# Mutating a minibinder against bile acid 7alpha-dehydratase

The target was bile acid 7alpha-dehydratase from *Clostridium scindens*.

Target sequence: MTLEERVEALEKELQEMKDIEAIKELKGKYFRCLDGKMWDELETTLSPNIVTSYSNGKLVFHSPKEVTDYLKSSMPKEEISMHMGHTPEITIDSETTATGRWYLEDRLIFTDGKYKDVGINGGAFYTDKYEKIDGQWYILETGYVRIYEEHFMRDPKIHITMNMHK

Starting binder sequence: SEEYLNKLLRLFNGEEPKSEEDSEILFEGAFYFYDRLMAGELTEDAPDPVIRQIVKKSREFVEDLEKRRAV

All structures and changes in binding were predicted by computer, with nothing measured at the bench.

## 1. R69S

Binder R69, in helix 3, lay against target L108 and I120 and formed a salt bridge with E149, but sat near the positive R146. With serine there, predicted binding was essentially unchanged, and the starting design remained the current lead. S69 kept the L108 contact and hydrogen-bonded to R146 and E149. These bonds and the relief of repulsion may have offset the lost salt bridge.

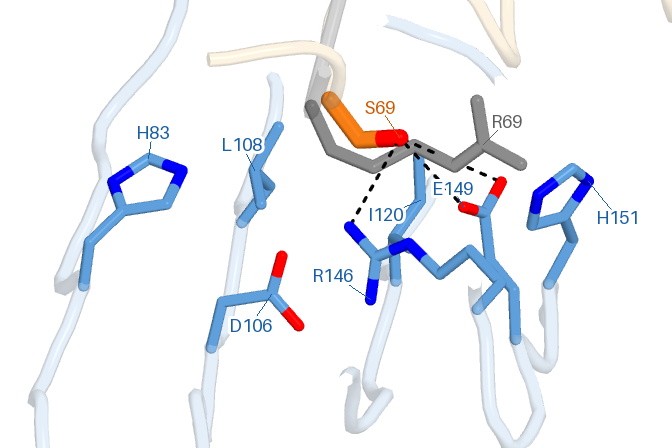
R69S near target L108, R146 and E149, with the old side chain gray, the new one orange and target residues blue. Each close-up shows one of several predicted models, with close polar atoms joined by dashes; the text goes by what most predictions agree on, which may be fewer bonds.

## 2. S1M, I25A and F27L

Binder S1, at the N-terminus, and I25, in helix 2, had no consistent target partners, while F27 rested on target V118, H151, F152 and M153. The variant was computed to be about neutral and was set aside. It could not be placed reliably on the target, so contacts offered no explanation.

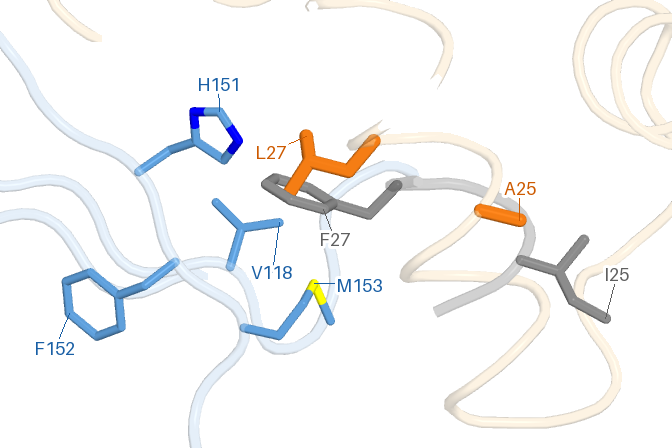
F27L and I25A, shown with target V118, H151, F152 and M153.

## 3. F31N, R68D and A70I

In helix 2, binder F31 touched target H151. R68, in helix 3, lay against target S74, F110 and Y115, and A70, in the C-terminal tail, grazed target L71 and Y144. Mutating all three made little difference to predicted binding, and none was kept. N31 hydrogen-bonded to H151 and I70 reached target Y54, perhaps compensating for the packing that the short D68 gave up.

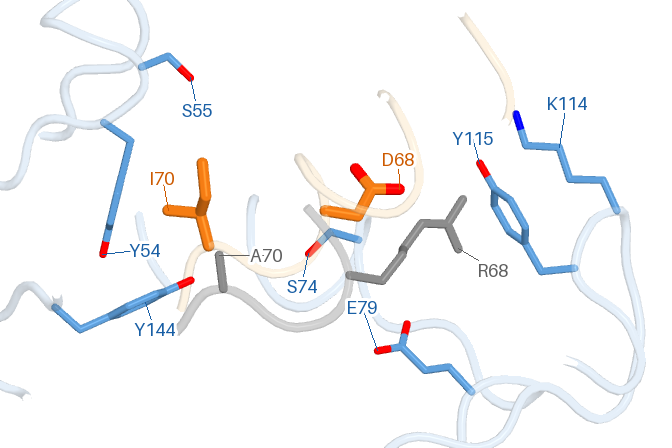
A70I and R68D among target Y54, S74, Y115 and Y144.

## 4. E20L, L26E and D64S

In binder helix 2, E20 contacted target P156 and L26 brushed K114, which also formed a salt bridge with binder D64 in helix 3. Predicted binding stayed level, so the current lead stood. L20 still met P156 and E26 remained peripheral, while S64 lost the salt bridge. That ion pair was either dispensable or balanced by new packing elsewhere.

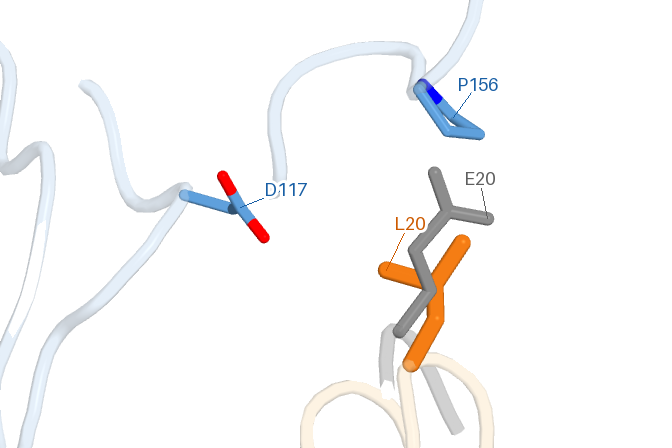
E20L beside target D117 and P156.

## 5. L26E, K67I and V71L

Binder L26 skimmed target K114, and K67, in helix 3, skimmed S55, Y70 and S74. The binder's terminal V71 nestled against target L34, L71 and H83. This combination was computed to be slightly favorable and became the current lead.

E26 and I67 made only glancing contact. Binder L71 now met target Y54, F61, Y70 and L71, and its backbone added a hydrogen bond to Y30 alongside the existing one to Y126. These largely aromatic surroundings plausibly suited leucine, but the gain could not be assigned to one mutation.

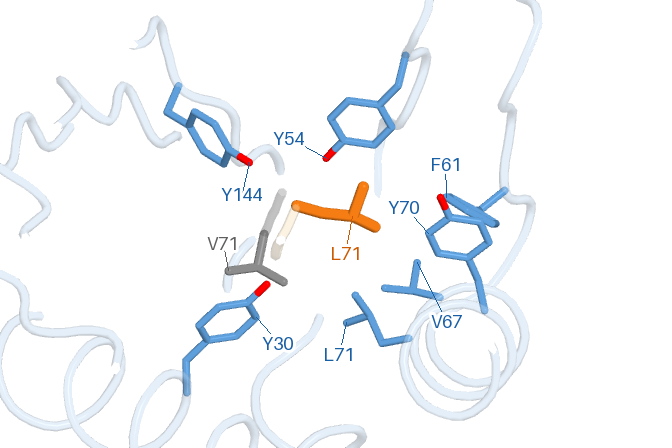
V71L among target Y30, Y54, F61, Y70 and L71.

## 6. F27N, F31T and L71I

Binder F27 and F31 covered the target strand around H151, and binder L71 sat beside target Y54 and Y70. Their replacement left predicted binding much the same and was not adopted. The binder shifted: N27 hydrogen-bonded to the target backbone at K114 and K116, T31 met Y115 and M153, and I71 retained leucine's packing partners. The repositioning may have made up for losing two aromatic rings.

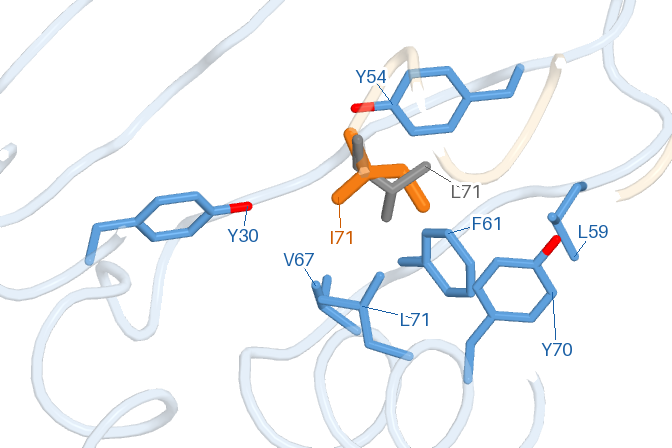
L71I with target Y30, Y54, F61 and Y70.

## 7. D64Y

Binder D64 paired with target K114 and hydrogen-bonded to Y115. Tyrosine proved roughly neutral in the prediction and was not carried forward. Y64 only grazed Y115, but binder residues 66 to 68 picked up contacts, which possibly balanced the loss.

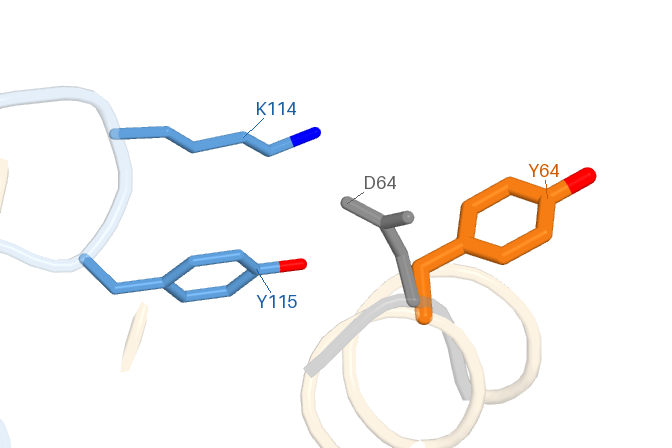
D64Y next to target K114 and Y115.

## 8. S23L and F61Y

Binder S23, in helix 2, scarcely reached target M153. Binder F61, in helix 3, leaned on target K114 and Y115, with a backbone hydrogen bond to the latter. Predicted binding was improved, and both mutations entered the current lead.

L23 settled against target K116, probably using the nonpolar stretch of the lysine side chain, while Y61 preserved phenylalanine's contacts. The added packing was a plausible cause, although neither mutation was tested alone.

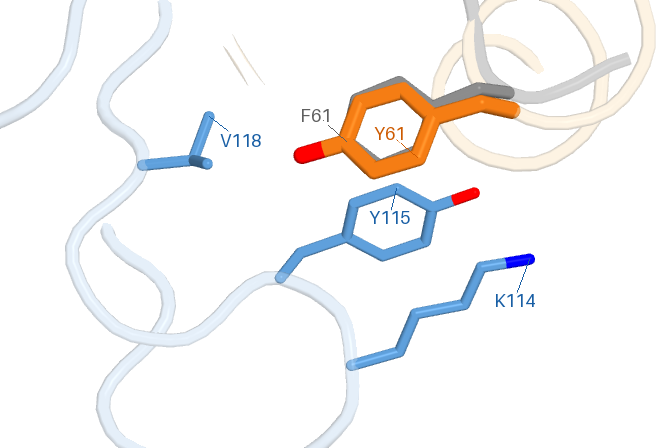
F61Y alongside target K114, Y115 and V118.

## 9. F27W, Y61H and L71Y

Binder F27 lay on target V118 and H151 to M153, Y61 on target K114 and Y115, and the terminal leucine on target Y54, F61, Y70 and L71. Predicted binding was sharply reduced, and the variant was dropped. No dependable bound structure emerged to show why. Larger rings at 27 and 71 might have crowded their sites, or histidine might have packed poorly at 61.

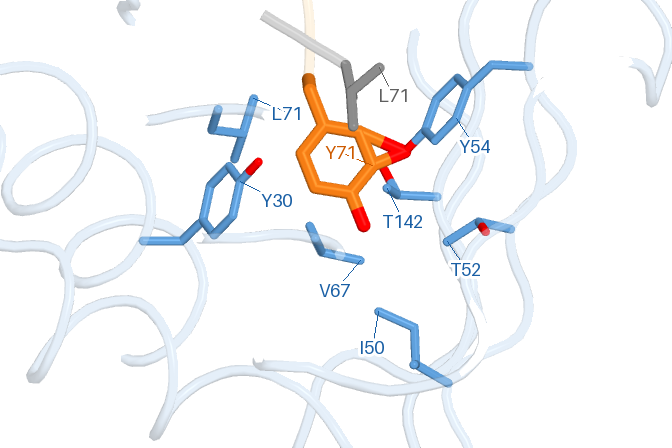
L71Y amid target Y30, Y54, V67 and L71.

## 10. F31H

The ring of binder F31 had a single target partner, H151. Histidine was computed to be favorable and joined the current lead. H31 still rested against H151 and also hydrogen-bonded to it. A compact ring with polar nitrogens likely suited the target histidine better than a purely nonpolar one.

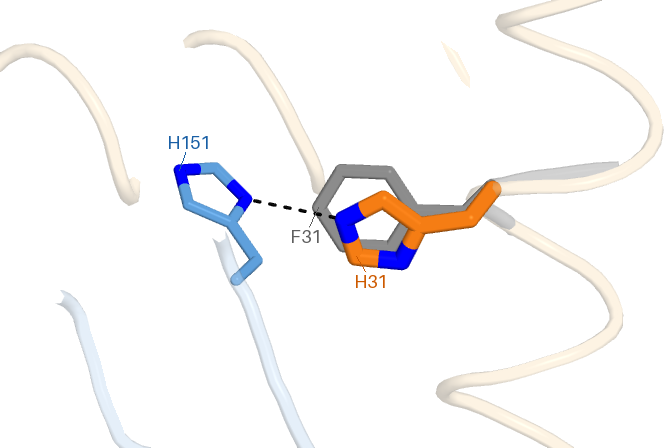
F31H facing target H151.

## 11. H31Y

Binder H31 engaged target H151 through both packing and a hydrogen bond. Tyrosine reduced predicted binding, so histidine stayed. Y31 made both kinds of contact too, but binder L65 lost its packing against target I120 and H151. The longer side chain may have bonded at the expense of helix 3's fit.

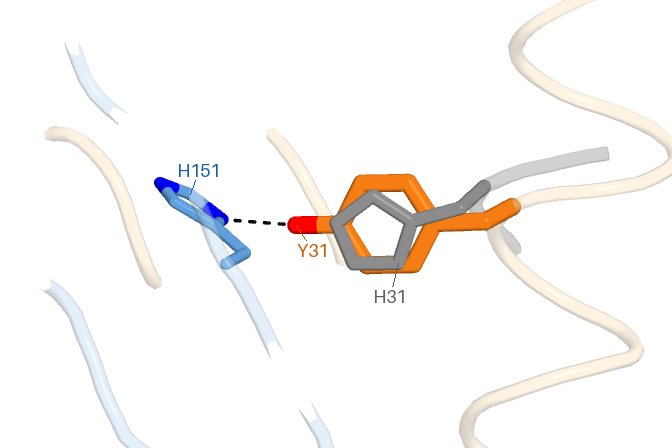
H31Y beside target H151.

## 12. A70M

In the binder's tail, A70 touched target L34, M75 and H83 and made a backbone hydrogen bond to Y144. Predicted binding hardly moved with methionine, and alanine was retained. M70 kept the bond and shifted its packing to Y144, while binder L71 lost contact with target F61 and its bond to Y126. The extra bulk seemed to rearrange contacts without net benefit.

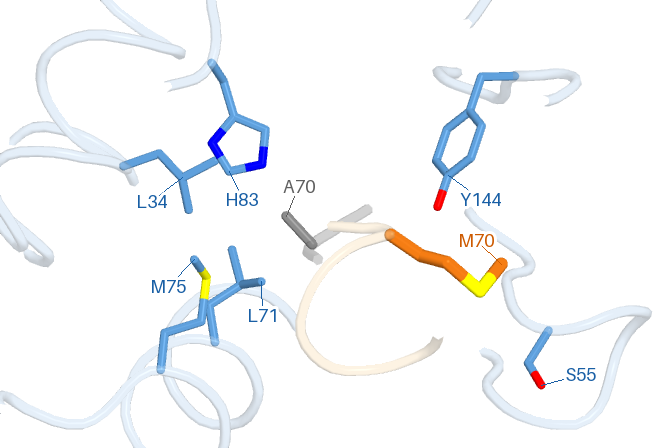
A70M among target L34, M75, H83 and Y144.

## 13. H31T

Threonine replaced the binder histidine that lay against target H151 and hydrogen-bonded to it. The mutation was computed to be unfavorable and was discarded. T31 had no lasting target contact, probably because it was too short to reach H151.

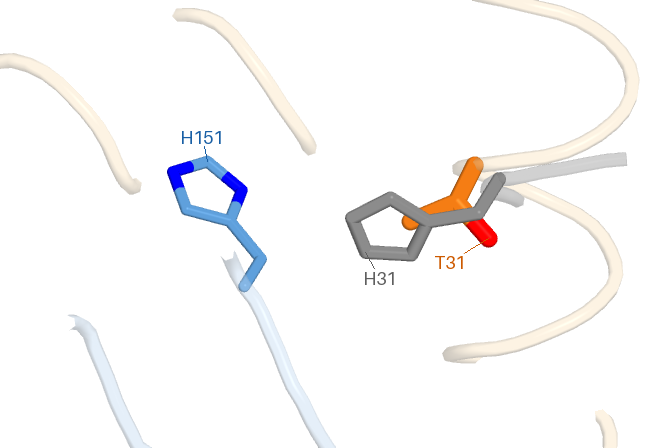
H31T opposite target H151.

## 14. L71V

Binder L71 contacted target Y54, F61, Y70 and L71, with backbone hydrogen bonds to Y30 and Y126. Returning to valine slightly improved predicted binding, and this variant became the current lead. V71 tucked against target Y30, L34 and Y126, keeping the Y126 bond. The smaller side chain may have fitted more comfortably, which cast doubt on leucine's part in the gain of variant 5.

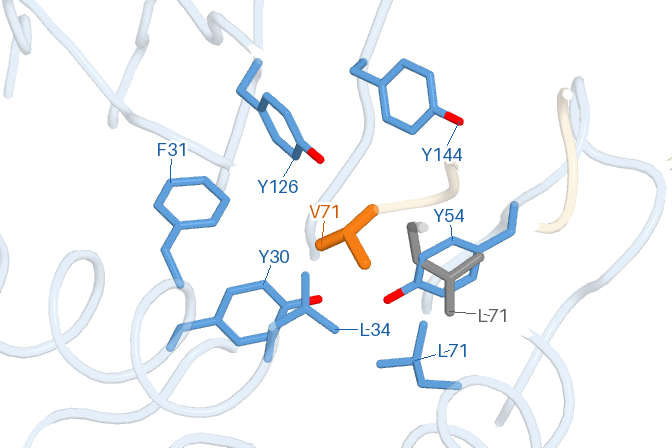
L71V surrounded by target Y30, L34, Y54 and Y126.

## 15. E24R, I67R and R69A

Binder E24, in helix 2, brushed target M153, and I67 rested on target Y70. Binder R69 touched target L108, hydrogen-bonded to Y144 and paired with E149, still close to the like-charged R146. Together the mutations improved predicted binding, and all were kept.

R24 and R67 made only light contact. A69 fitted against target L108 and I120 and retained a backbone hydrogen bond to H83. Nearby, binder R68 gained a salt bridge with target E79, and the tail regained backbone bonds to target Y144 and Y30. Removing bulk and charge beside R146 may have let the tail settle. However, serine at 69 had been neutral in the starting design, so charge relief alone seemed insufficient, and the other mutations may have contributed.

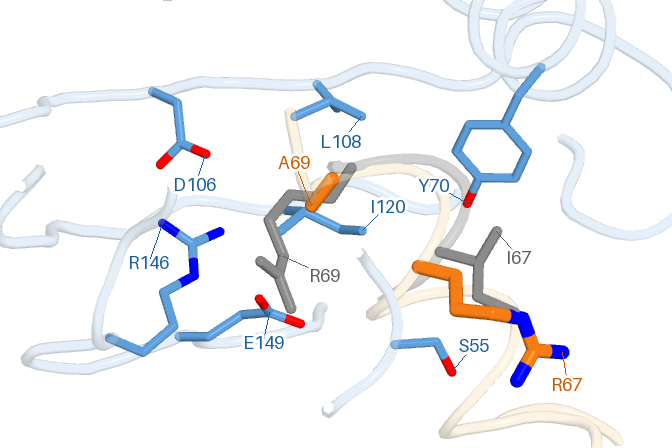
R69A and I67R with target Y70, L108, I120, R146 and E149.

## What the target wants from a binder

Variant 15 was the best design overall, differing from the start by S23L, E24R, L26E, F31H, F61Y, K67R and R69A. Its predicted binding was greatly improved over the start, although confidence in the modelled interface was only moderate.

Final binder sequence: SEEYLNKLLRLFNGEEPKSEEDLRIEFEGAHYFYDRLMAGELTEDAPDPVIRQIVKKSREYVEDLERRAAV

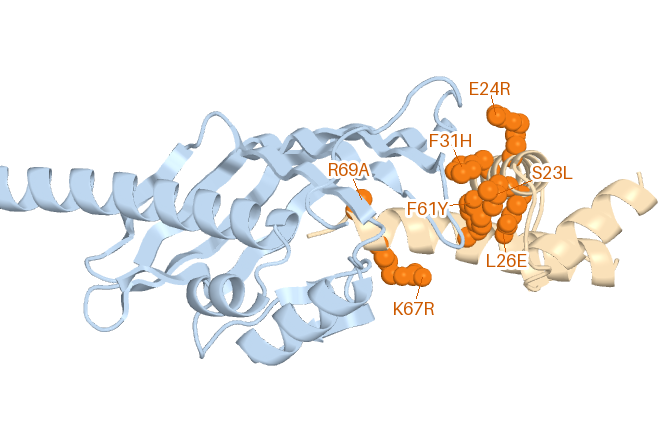
The final complex, with the target pale blue, the binder pale orange and side chains that differ from the start as orange spheres.

The predictions favored an interface built on binder helix 3 and the tail. Hydrophobic L65 lay on target F110, Y115, V118, I120 and H151, aromatic Y61 covered K114 and Y115, and the long R68 combined packing with a salt bridge to E79. At binder positions 69 to 71, small nonpolar residues sufficed, with backbone hydrogen bonds to target H83, Y144, Y30 and Y126.

On binder helix 2, the clearest preference was histidine at 31, able both to pack against target H151 and to hydrogen-bond with it. F27 covered the adjoining strand, though it was replaceable in some combinations, and leucine at 23, against target K116, was favored together with Y61.

The predictions argued against tyrosine or threonine at 31, and strongly against combining W27, H61 and Y71. Extra bulk at binder positions 64 and 70 brought no computed benefit.